# Fitting a minibinder to a DinB family protein

A tyrosine, with its broad ring and hydroxyl tip, sits amid the largely helical binding site on this target, a DinB family protein from Flavobacteriaceae. Small and nonpolar residues flank it, and a 94-residue minibinder is modelled across them.

Target sequence: MDYLFTILIQNRKLLYAILRKTRTEDLFVIPDGFRNHLYWNIAHVVVTQQLITYGLSDLPLKVPPDWVKRYAKGTVPDNEAVPDSEITQLEELLLATIEQTREDFRNGIFKTYKAYTTSTGVRLGSLEEALAFNVYHEGLHLGAVLALKKAINA

Starting binder sequence: HESFEEGFDGLDEDARILFEFMRLFAQALIQHIKNREFARQLFRAYLAFQAALARELFDDEEFGRLFDLFRRLREQAFSGNPDDPEFQEFLQRQ

Predicted structure:
């Protein structure tokens, strides 16, 4: 299982670099042909990781509760400005959430898992399968982020 | 037939990022996911998504090179042939 966490950490470092290096206004640009922006994709990755690990294990999430309402699957960006304090918190949580999940996994914190079928038809029947799906899902959003970057810089 | 590193070095930076992620993901699925059908389905879904994305992002030559690397990776990772030397290399010796 350490390999799954290693991949997640490497991906989170790439997202962290993009979040910090991108001009703040560019984080919120929705280019033609897209339905969301860089910031939404990065926050969505963090929220989804929490939902499919802690949420489906009947454990408290480690992110602010309002982020689920704003960044979970099926949401779209609203027009409300995101304060700098939230952006700083996302920068911290990108790595912290994966590191905390790795520690909690090693300490046997995850006891049960509620089976769940994702919108793409993938059935998650265990935390192991949820972690593998999370690697897949964060890879999808890495691809989306790279596509958004290219569109913004065109 | 060159190593993955040969094809990798000739890629655009974003294409290299996508391939490296896919390579590490394939290794993790082989070594750590017990449900083999789940692992194959998940990798196939990711390959299909990345192929669609790469077609949008890259010209025909770069797309073809990246897609060939993804397909070779999938075949090696999920051939199921225990005597395949590249498959054995992915499994990492105990």
């Amino acid at each position: 299982m350490d390999y799954l966490f290693t991949i997640l950490i490497q991906n989170r470092k790439l997202l962290y670099a993009i979040l910090r290096k991108t001009r703040t206004e560019d984080l919120f640009v929705i280019p033609d042909g897209f339905r969301n922006h860089l910031y939404w994709n990065i926050a969505h990755v963090v929220v989804t990781q929490q939902l499919i690990t802690y949420g489906l294990s009947d454990l408290p999430l480690k992110v602010p509760p309002d982020w689920v309402k704003r960044y979970a699957k099926g949401t779209v960006p609203d027009n409300e400005a995101v304060p700098d304090s939230e952006i700083t918190q996302l920068e911290e949580l990108l790595l912290a959430t994966i590191e905390q999940t790795r520690e909690d996994f090693r300490n046997g914190i995850f006891k049960t898992y509620k089976a769940y079928t994702t919108s793409t038809g993938v059935r998650l029947g265990s935390l192991e399968e949820a972690l593998a799906f999370n690697v897949y899902h964060e890879g999808l959003h890495l691809g989306a982020v790279l596509a958004l970057k290219k569109a913004i810089n065109a | 037939h060159e190593s993955f590193e040969e094809g990798f070095d000739g890629l655009d930076e974003d294409a290299r990022i996508l391939f490296e992620f896919m390579r590490l993901f394939a290794q993790a699925l082989i070594q750590h996911i017990k449900n083999r059908e789940f692992a194959r389905q998940l990798f196939r879904a990711y390959l299909a998504f990345q192929a669609a994305l790469a077609r949008e992002l890259f010209d025909d030559e770069e797309f073809g090179r990246l897609f060939d690397l993804f397909r070779r990776l999938r075949e090696q990772a999920f051939s199921g042939n225990p005597d395949d030397p590249e498959f054995q290399e992915f499994l990492q010796r105990q």

That tyrosine is the target's Tyr136, and the binder meets it with Phe25 from helix 2 and Leu42, Ala45 and Tyr46 from helix 3. Helix 2 also covers the target's N-terminal helix, while helix 3 extends toward target Lys150.

Every structure and outcome here is a computed prediction, not a laboratory measurement. Each mutant is made from the parent, meaning the best design so far, and compared with it.

## 1. L24Q

Predicted binding strength for the L24Q mutant is higher than for the parent. Leu24, in binder helix 2, rests against target Ile7. Glutamine keeps that contact and also reaches target Tyr3, which binder His32 no longer touches. Its methylene groups may preserve the nonpolar fit while its amide suits a partly exposed spot. This mutant becomes the parent.

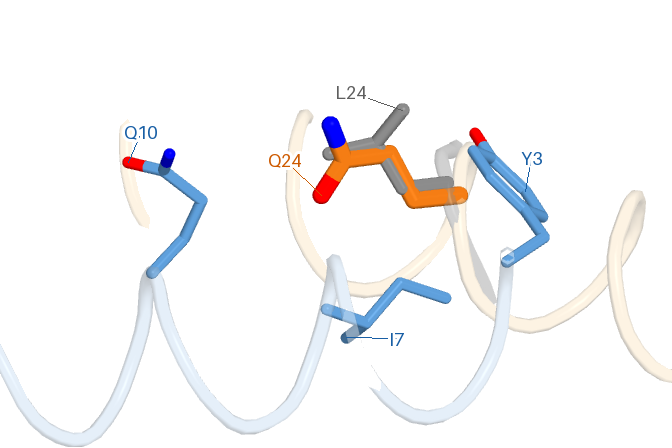
L24Q with target Tyr3, Ile7 and Gln10, showing the old side chain in gray, the new one in orange and target residues in blue. Here and below, any dashes link polar atoms that lie close in one sampled model; some don't hold up in repeat predictions, and the text doesn't count them.

## 2. D12F

Swapping in D12F is expected to leave a weaker binder. Neither side chain at this binder loop position makes lasting contact with the target, although binder Ile17 and Phe21 gain contact with target Leu142. The contacts do not explain the loss; an exposed ring may simply suit the loop less than a charge. Asp12 stays.

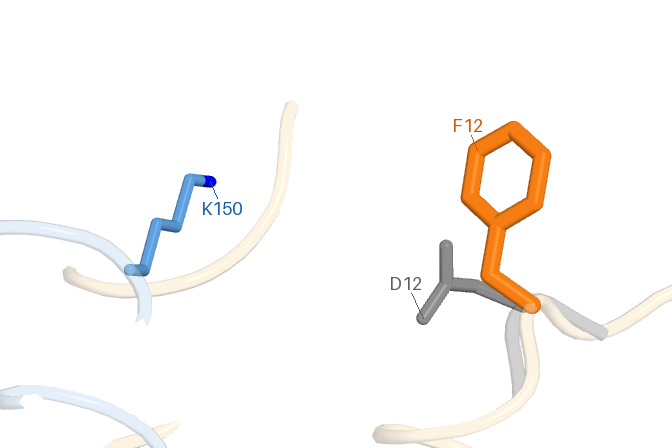
D12F, shown with target Lys150.

## 3. L29F and A45H

With L29F and A45H, the mutant is predicted to bind far more weakly than the parent. In binder helix 2, Leu29 grazes target Ala132, whereas phenylalanine finds no steady partner. In helix 3, histidine meets target Tyr136 as alanine does.

Elsewhere, binder Gln24 loses target Tyr3, binder Ala28 loses target Leu4, and binder His32 loses its hydrogen bond to the backbone of target Met1. New contacts run from binder His32 and Gln41 to target Tyr3 and Val122, respectively. Added bulk may unsettle helix 2, but neither replacement can be blamed alone. Both are dropped.

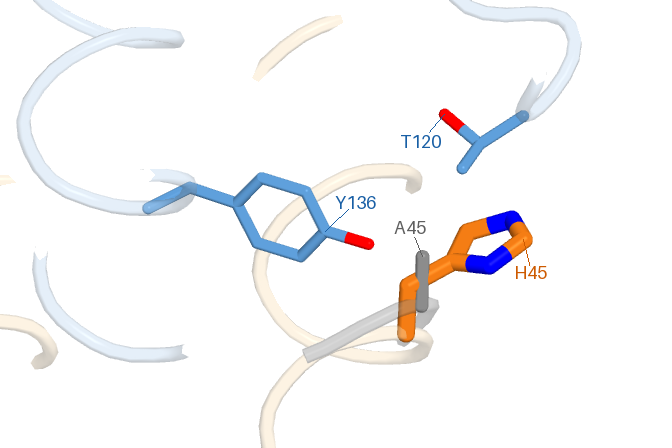
A45H, shown with target Thr120 and Tyr136.

## 4. F49D

When F49D is applied, modelled binding strengthens. Phe49, in binder helix 3, lies against target Leu140. Aspartate retains that contact and adds a hydrogen bond to target Tyr136. A tyrosine hydroxyl is a good donor for a carboxylate, so this bond plausibly outweighs the loss of a large nonpolar ring. Asp49 is carried forward.

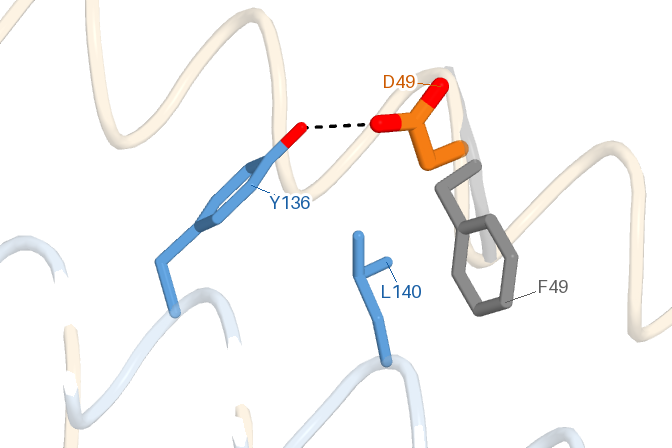
F49D, shown with target Tyr136 and Leu140.

## 5. D14E

Computed binding strength for the D14E mutant seems level with the parent. Asp14, in binder helix 2, only brushes target Leu146. The longer glutamate also brushes target Lys150, but the opposite charges apparently do not pair firmly enough to matter. The parent keeps Asp14.

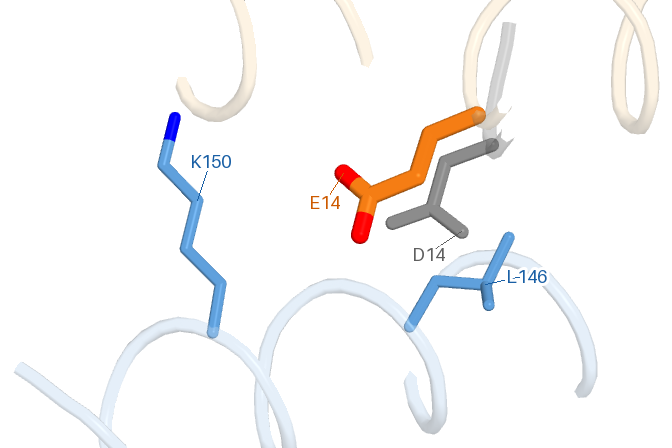
D14E, shown with target Leu146 and Lys150.

## 6. F38H

Swapping in F38H is predicted to leave a far weaker binder. Phe38, in binder helix 3, sits against target Glu129 and the strand residues Val122 and Leu124. The mutant cannot be placed reliably, so its contacts are unknown. Histidine is smaller and more polar than phenylalanine, and probably covers the valine and leucine poorly. Phe38 stays.

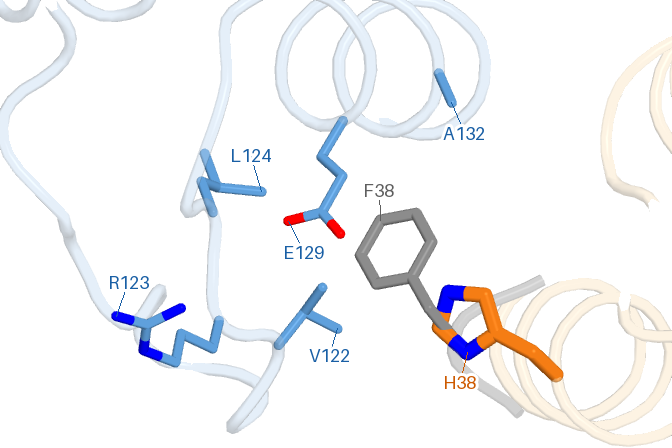
F38H, shown with target Val122, Arg123, Leu124, Glu129 and Ala132.

## 7. L57F

The L57F mutant is expected to bind more weakly than the parent. Leu57, in binder helix 3, touches target Ala147 and Lys150, and its backbone hydrogen-bonds to that lysine. Phenylalanine keeps Ala147 and reaches target Phe34, but loses both links to Lys150. Binder Gln50 gains a hydrogen bond to the backbone of target Gly139, without making up the difference. The rigid ring may fit awkwardly along the target helix, and it is not kept.

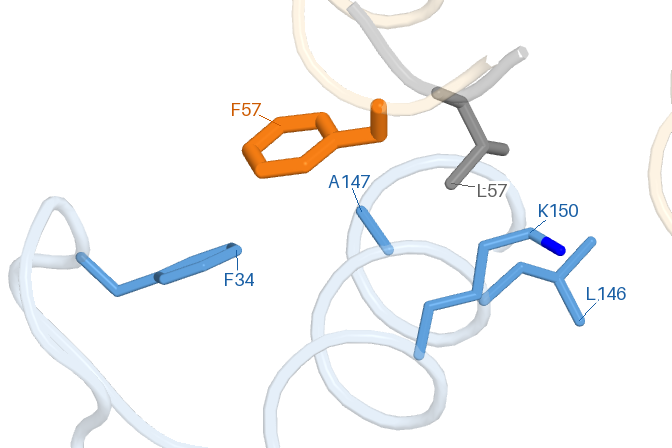
L57F, shown with target Phe34, Leu146, Ala147 and Lys150.

## 8. D14Y and L53A

When D14Y and L53A are applied, predicted binding weakens. In binder helix 2, Tyr14 turns a glancing contact with target Leu146 into fuller contact with Leu146 and Lys150. In helix 3, Ala53 loses the leucine's contact with target Gly143. Binder Ile17 also gains target Leu146, and binder Gln50 bonds to the target backbone at Gly139.

A glycine leaves a hollow on a helix, and alanine may be too short to fill it, though this pair does not isolate the cause. The parent is unchanged.

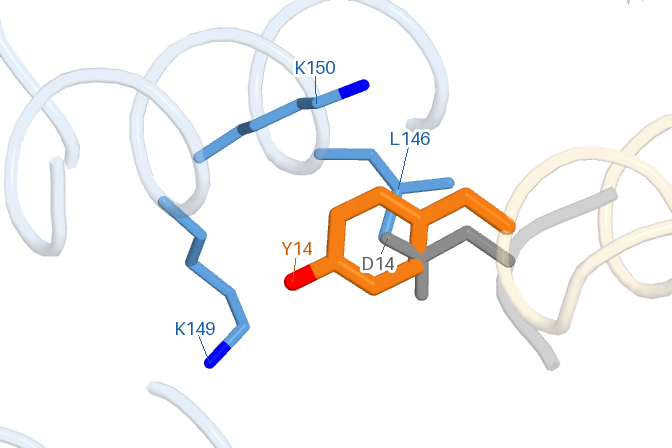
D14Y, shown with target Leu146, Lys149 and Lys150.

## 9. Y46N

Predicted binding strength for the Y46N mutant is far lower than for the parent. Tyr46, in binder helix 3, spans target Tyr136, Gly139 and Leu140. With asparagine, the modelled arrangement is too uncertain to read. A short polar amide may be costly to bury here, and asparagine is also a poor helix former. Tyr46 stays.

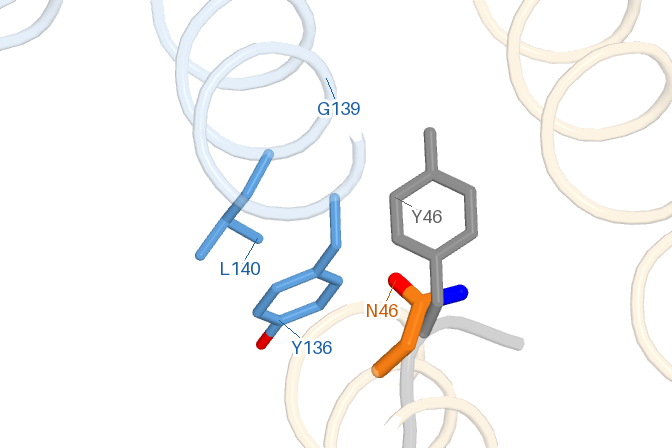
Y46N, shown with target Tyr136, Gly139 and Leu140.

## 10. L57M

Swapping in L57M is expected to give a stronger binder. At this end of binder helix 3, methionine keeps target Ala147 and exchanges the leucine's links to Lys150 for contact with target Leu146. Binder Ile17 also gains Leu146, and binder Gln50 bonds to the backbone of target Gly139.

That bond appears in mutants 7 and 8 too, so it cannot guarantee a gain. Flexible, unbranched methionine may follow the target helix better than leucine or phenylalanine. Met57 joins the parent.

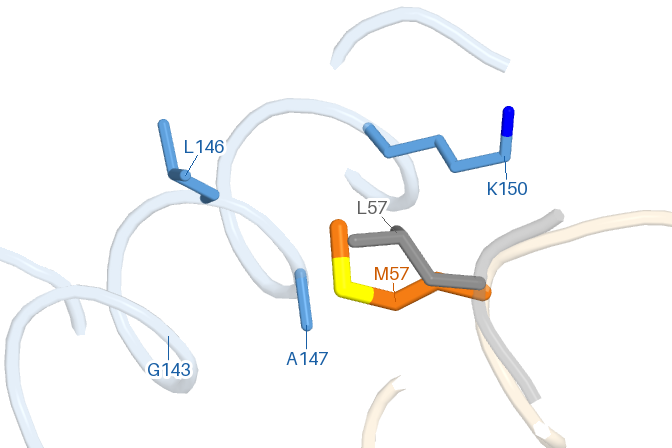
L57M, shown with target Gly143, Leu146, Ala147 and Lys150.

## 11. F21W and D49E

With F21W and D49E, the mutant is predicted to bind more weakly than the parent. Trp21, in binder helix 2, retains the phenylalanine's contacts with target Ile7, Asn11, Val135 and Gly139, and adds a hydrogen bond to the Val135 backbone. Binder Glu49 still touches target Leu140 but loses the bond to Tyr136, and binder Gln50 loses its bond to Gly139.

Glutamate may carry its carboxylate too far, or the larger ring may shift the interface; the two effects cannot be separated. Neither replacement is kept.

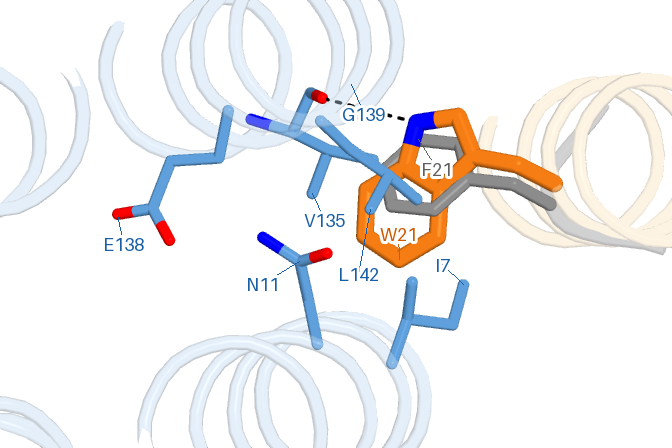
F21W, shown with target Ile7, Asn11, Val135, Glu138, Gly139 and Leu142.

## 12. L53I and N81D

When L53I and N81D are applied, computed binding strengthens. In binder helix 3, isoleucine keeps the leucine's contact with target Gly143 and adds Leu140. Binder position 81, in a loop, has no lasting target contact before or after. Binder Asp14 and Met57 settle against target Leu146 and Lys150, respectively, while binder Ala45 eases away from target Tyr136.

Isoleucine's different branching offers a plausible explanation, but neither replacement is tested alone. Both pass into the parent.

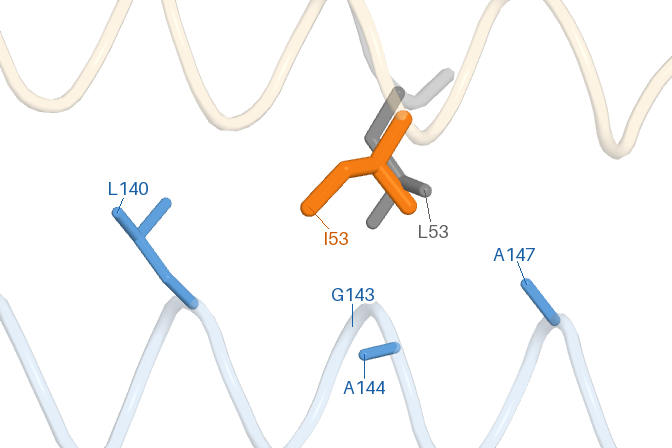
L53I, shown with target Leu140, Gly143, Ala144 and Ala147.

## 13. A45L

Modelled binding strength for the A45L mutant is about level with the parent. Ala45, in binder helix 3, now only skims target Tyr136. Leucine extends toward target Thr120 and Val122 as well, but all its contacts are faint, which may be why the extra bulk achieves little. Ala45 stays.

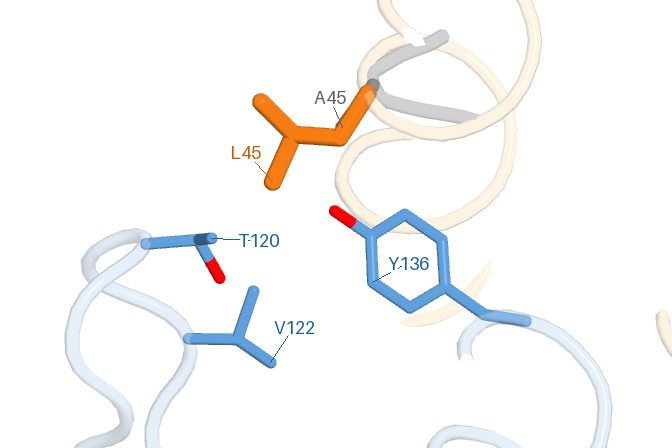
A45L, shown with target Thr120, Val122 and Tyr136.

## 14. Y46A

Swapping in Y46A is predicted to leave a roughly equally good binder. Alanine in binder helix 3 keeps target Tyr136 but gives up Gly139 and Leu140. Binder Ala45 and Asp49 close against Tyr136, while binder Leu18, Phe21 and Gln50 lose target Leu146, Asn11 and Leu140, respectively.

The ring thus appears dispensable in this parent. The result for Y46N, in an earlier parent, more likely reflects asparagine's polarity or poor fit in a helix than lost bulk. The parent retains Tyr46.

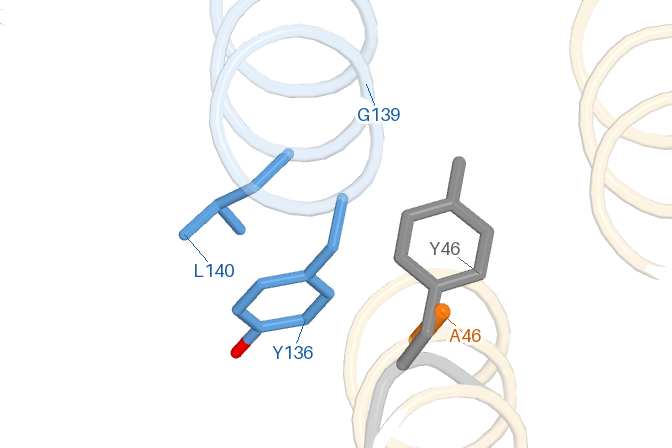
Y46A, shown with target Tyr136, Gly139 and Leu140.

## 15. Q50L

The Q50L mutant is expected to bind more weakly than the parent. Gln50, in binder helix 3, hydrogen-bonds to the backbone of target Gly139 and leans on Leu140. Leucine cannot make that bond and only grazes Leu140. Glycine leaves its backbone accessible, which probably favors an amide here over a hydrocarbon. Gln50 stays.

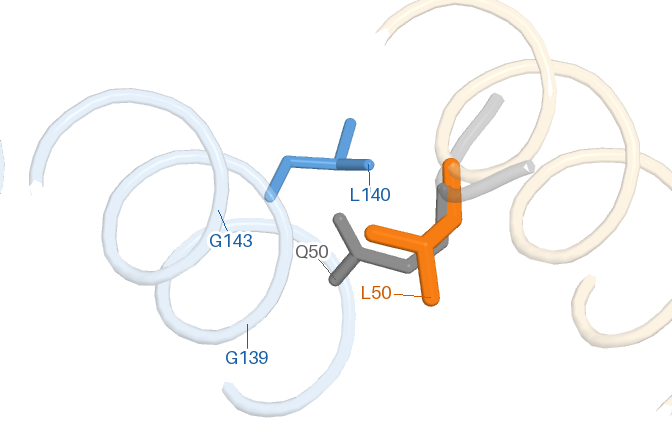
Q50L, shown with target Gly139, Leu140 and Gly143.

## 16. Q31R and Q50L

When Q31R and Q50L are applied, predicted binding weakens. In binder helix 2, Arg31 skims target Tyr3 just as glutamine does. Binder Leu50 again forfeits the backbone bond, touching target Gly139 and Leu140 only lightly. Binder Gln27 gains a hydrogen bond to Tyr3, while binder His32 loses contact with it. Since Q50L is unfavorable alone, it is the likely cause. Both replacements are dropped.

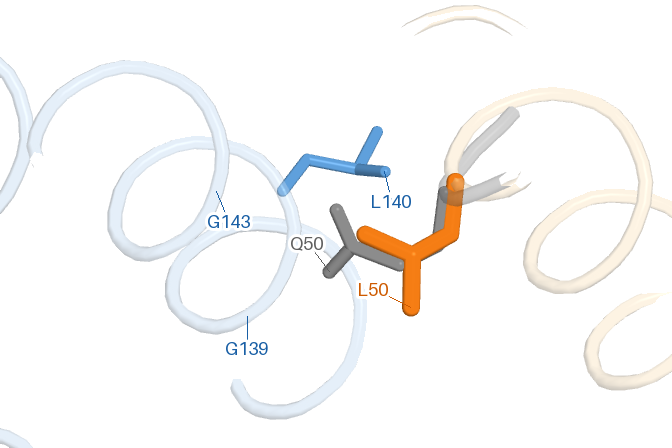
Q50L in the double mutant, shown with target Gly139, Leu140 and Gly143.

## 17. D49Y

Computed binding strength for the D49Y mutant is lower than for the parent. Tyrosine in binder helix 3 keeps target Leu140 but lacks the aspartate's bond to target Tyr136. Binder Gln50 and Ile53 lose Leu140, although binder Ala45 regains Tyr136. Together with F49D, this suggests that a short hydrogen-bond acceptor suits the position better than a ring. Asp49 stays.

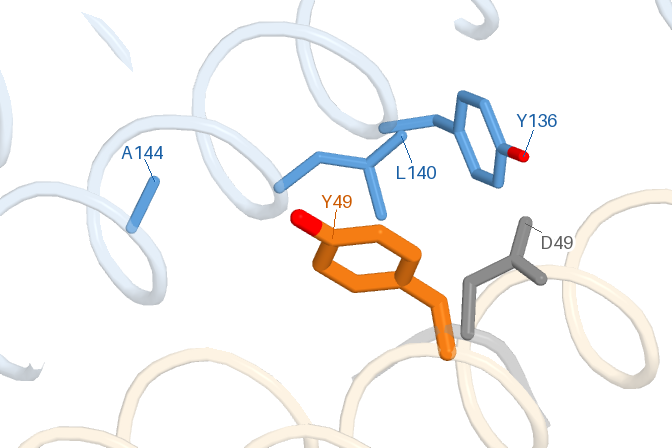
D49Y, shown with target Tyr136, Leu140 and Ala144.

## 18. Q31F

Swapping in Q31F is expected to leave binding about as strong as the parent's. Gln31, in binder helix 2, scarcely reaches target Tyr3, and phenylalanine makes no consistent contact. Binder Gln27 gains a hydrogen bond to Tyr3 and binder Phe38 gains target Ala132, with no clear net benefit. The position seems peripheral, and Gln31 stays.

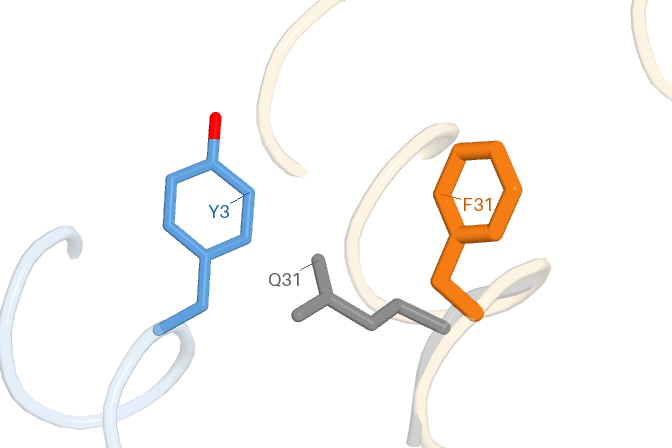
Q31F, shown with target Tyr3.

## The resulting design

The best design is mutant 12, which carries L24Q, F49D, L53I, L57M and N81D. Its predicted binding is far better than the starting design's, and its interface is modelled with confidence.

Final binder sequence: HESFEEGFDGLDEDARILFEFMRQFAQALIQHIKNREFARQLFRAYLADQAAIAREMFDDEEFGRLFDLFRRLREQAFSGDPDDPEFQEFLQRQ

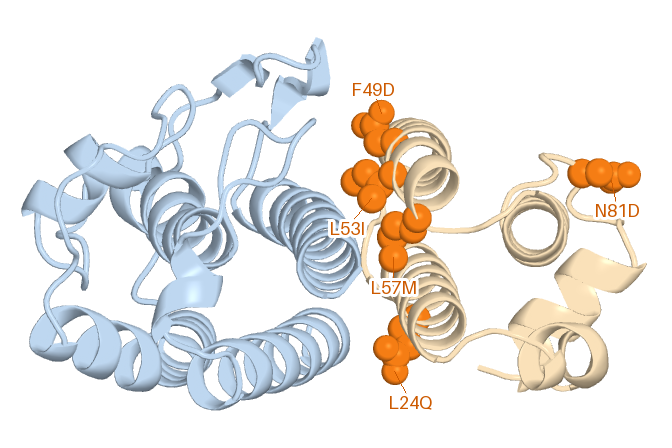
The whole final complex, with the target in pale blue, the binder in pale orange and side chains that differ from the start as orange spheres.

## What this target wants from a binder

The predictions favor a mostly nonpolar face with a few well-placed polar groups. On binder helix 3, they favor phenylalanine at 38 against target Val122 and Leu124, a short acceptor such as aspartate at 49 for target Tyr136, and glutamine at 50 for the target backbone at Gly139. Farther along, they prefer flexible methionine at binder position 57. Isoleucine at 53 covers target Leu140 and Gly143, though its benefit is seen only alongside N81D.

On binder helix 2, glutamine is favored at 24, where the final model has it touching target Tyr3 and Ile7 and bonding to target Gln10. Binder Phe21, Phe25 and Ala28, with Leu42 from helix 3, supply further nonpolar contact, and binder His32 and Asn35 add hydrogen bonds, but none of these is varied alone.

The predictions argue most strongly against histidine at binder position 38, asparagine at 46 (where alanine is tolerated) and the pairing of L29F with A45H. They also disfavor the rings tried at 12, 49 and 57, and leucine at 50. Single replacements at the lightly engaged positions 14, 31 and 45 change little. Overall, the models favor side chains whose length and polarity match the target surface over those that merely add bulk.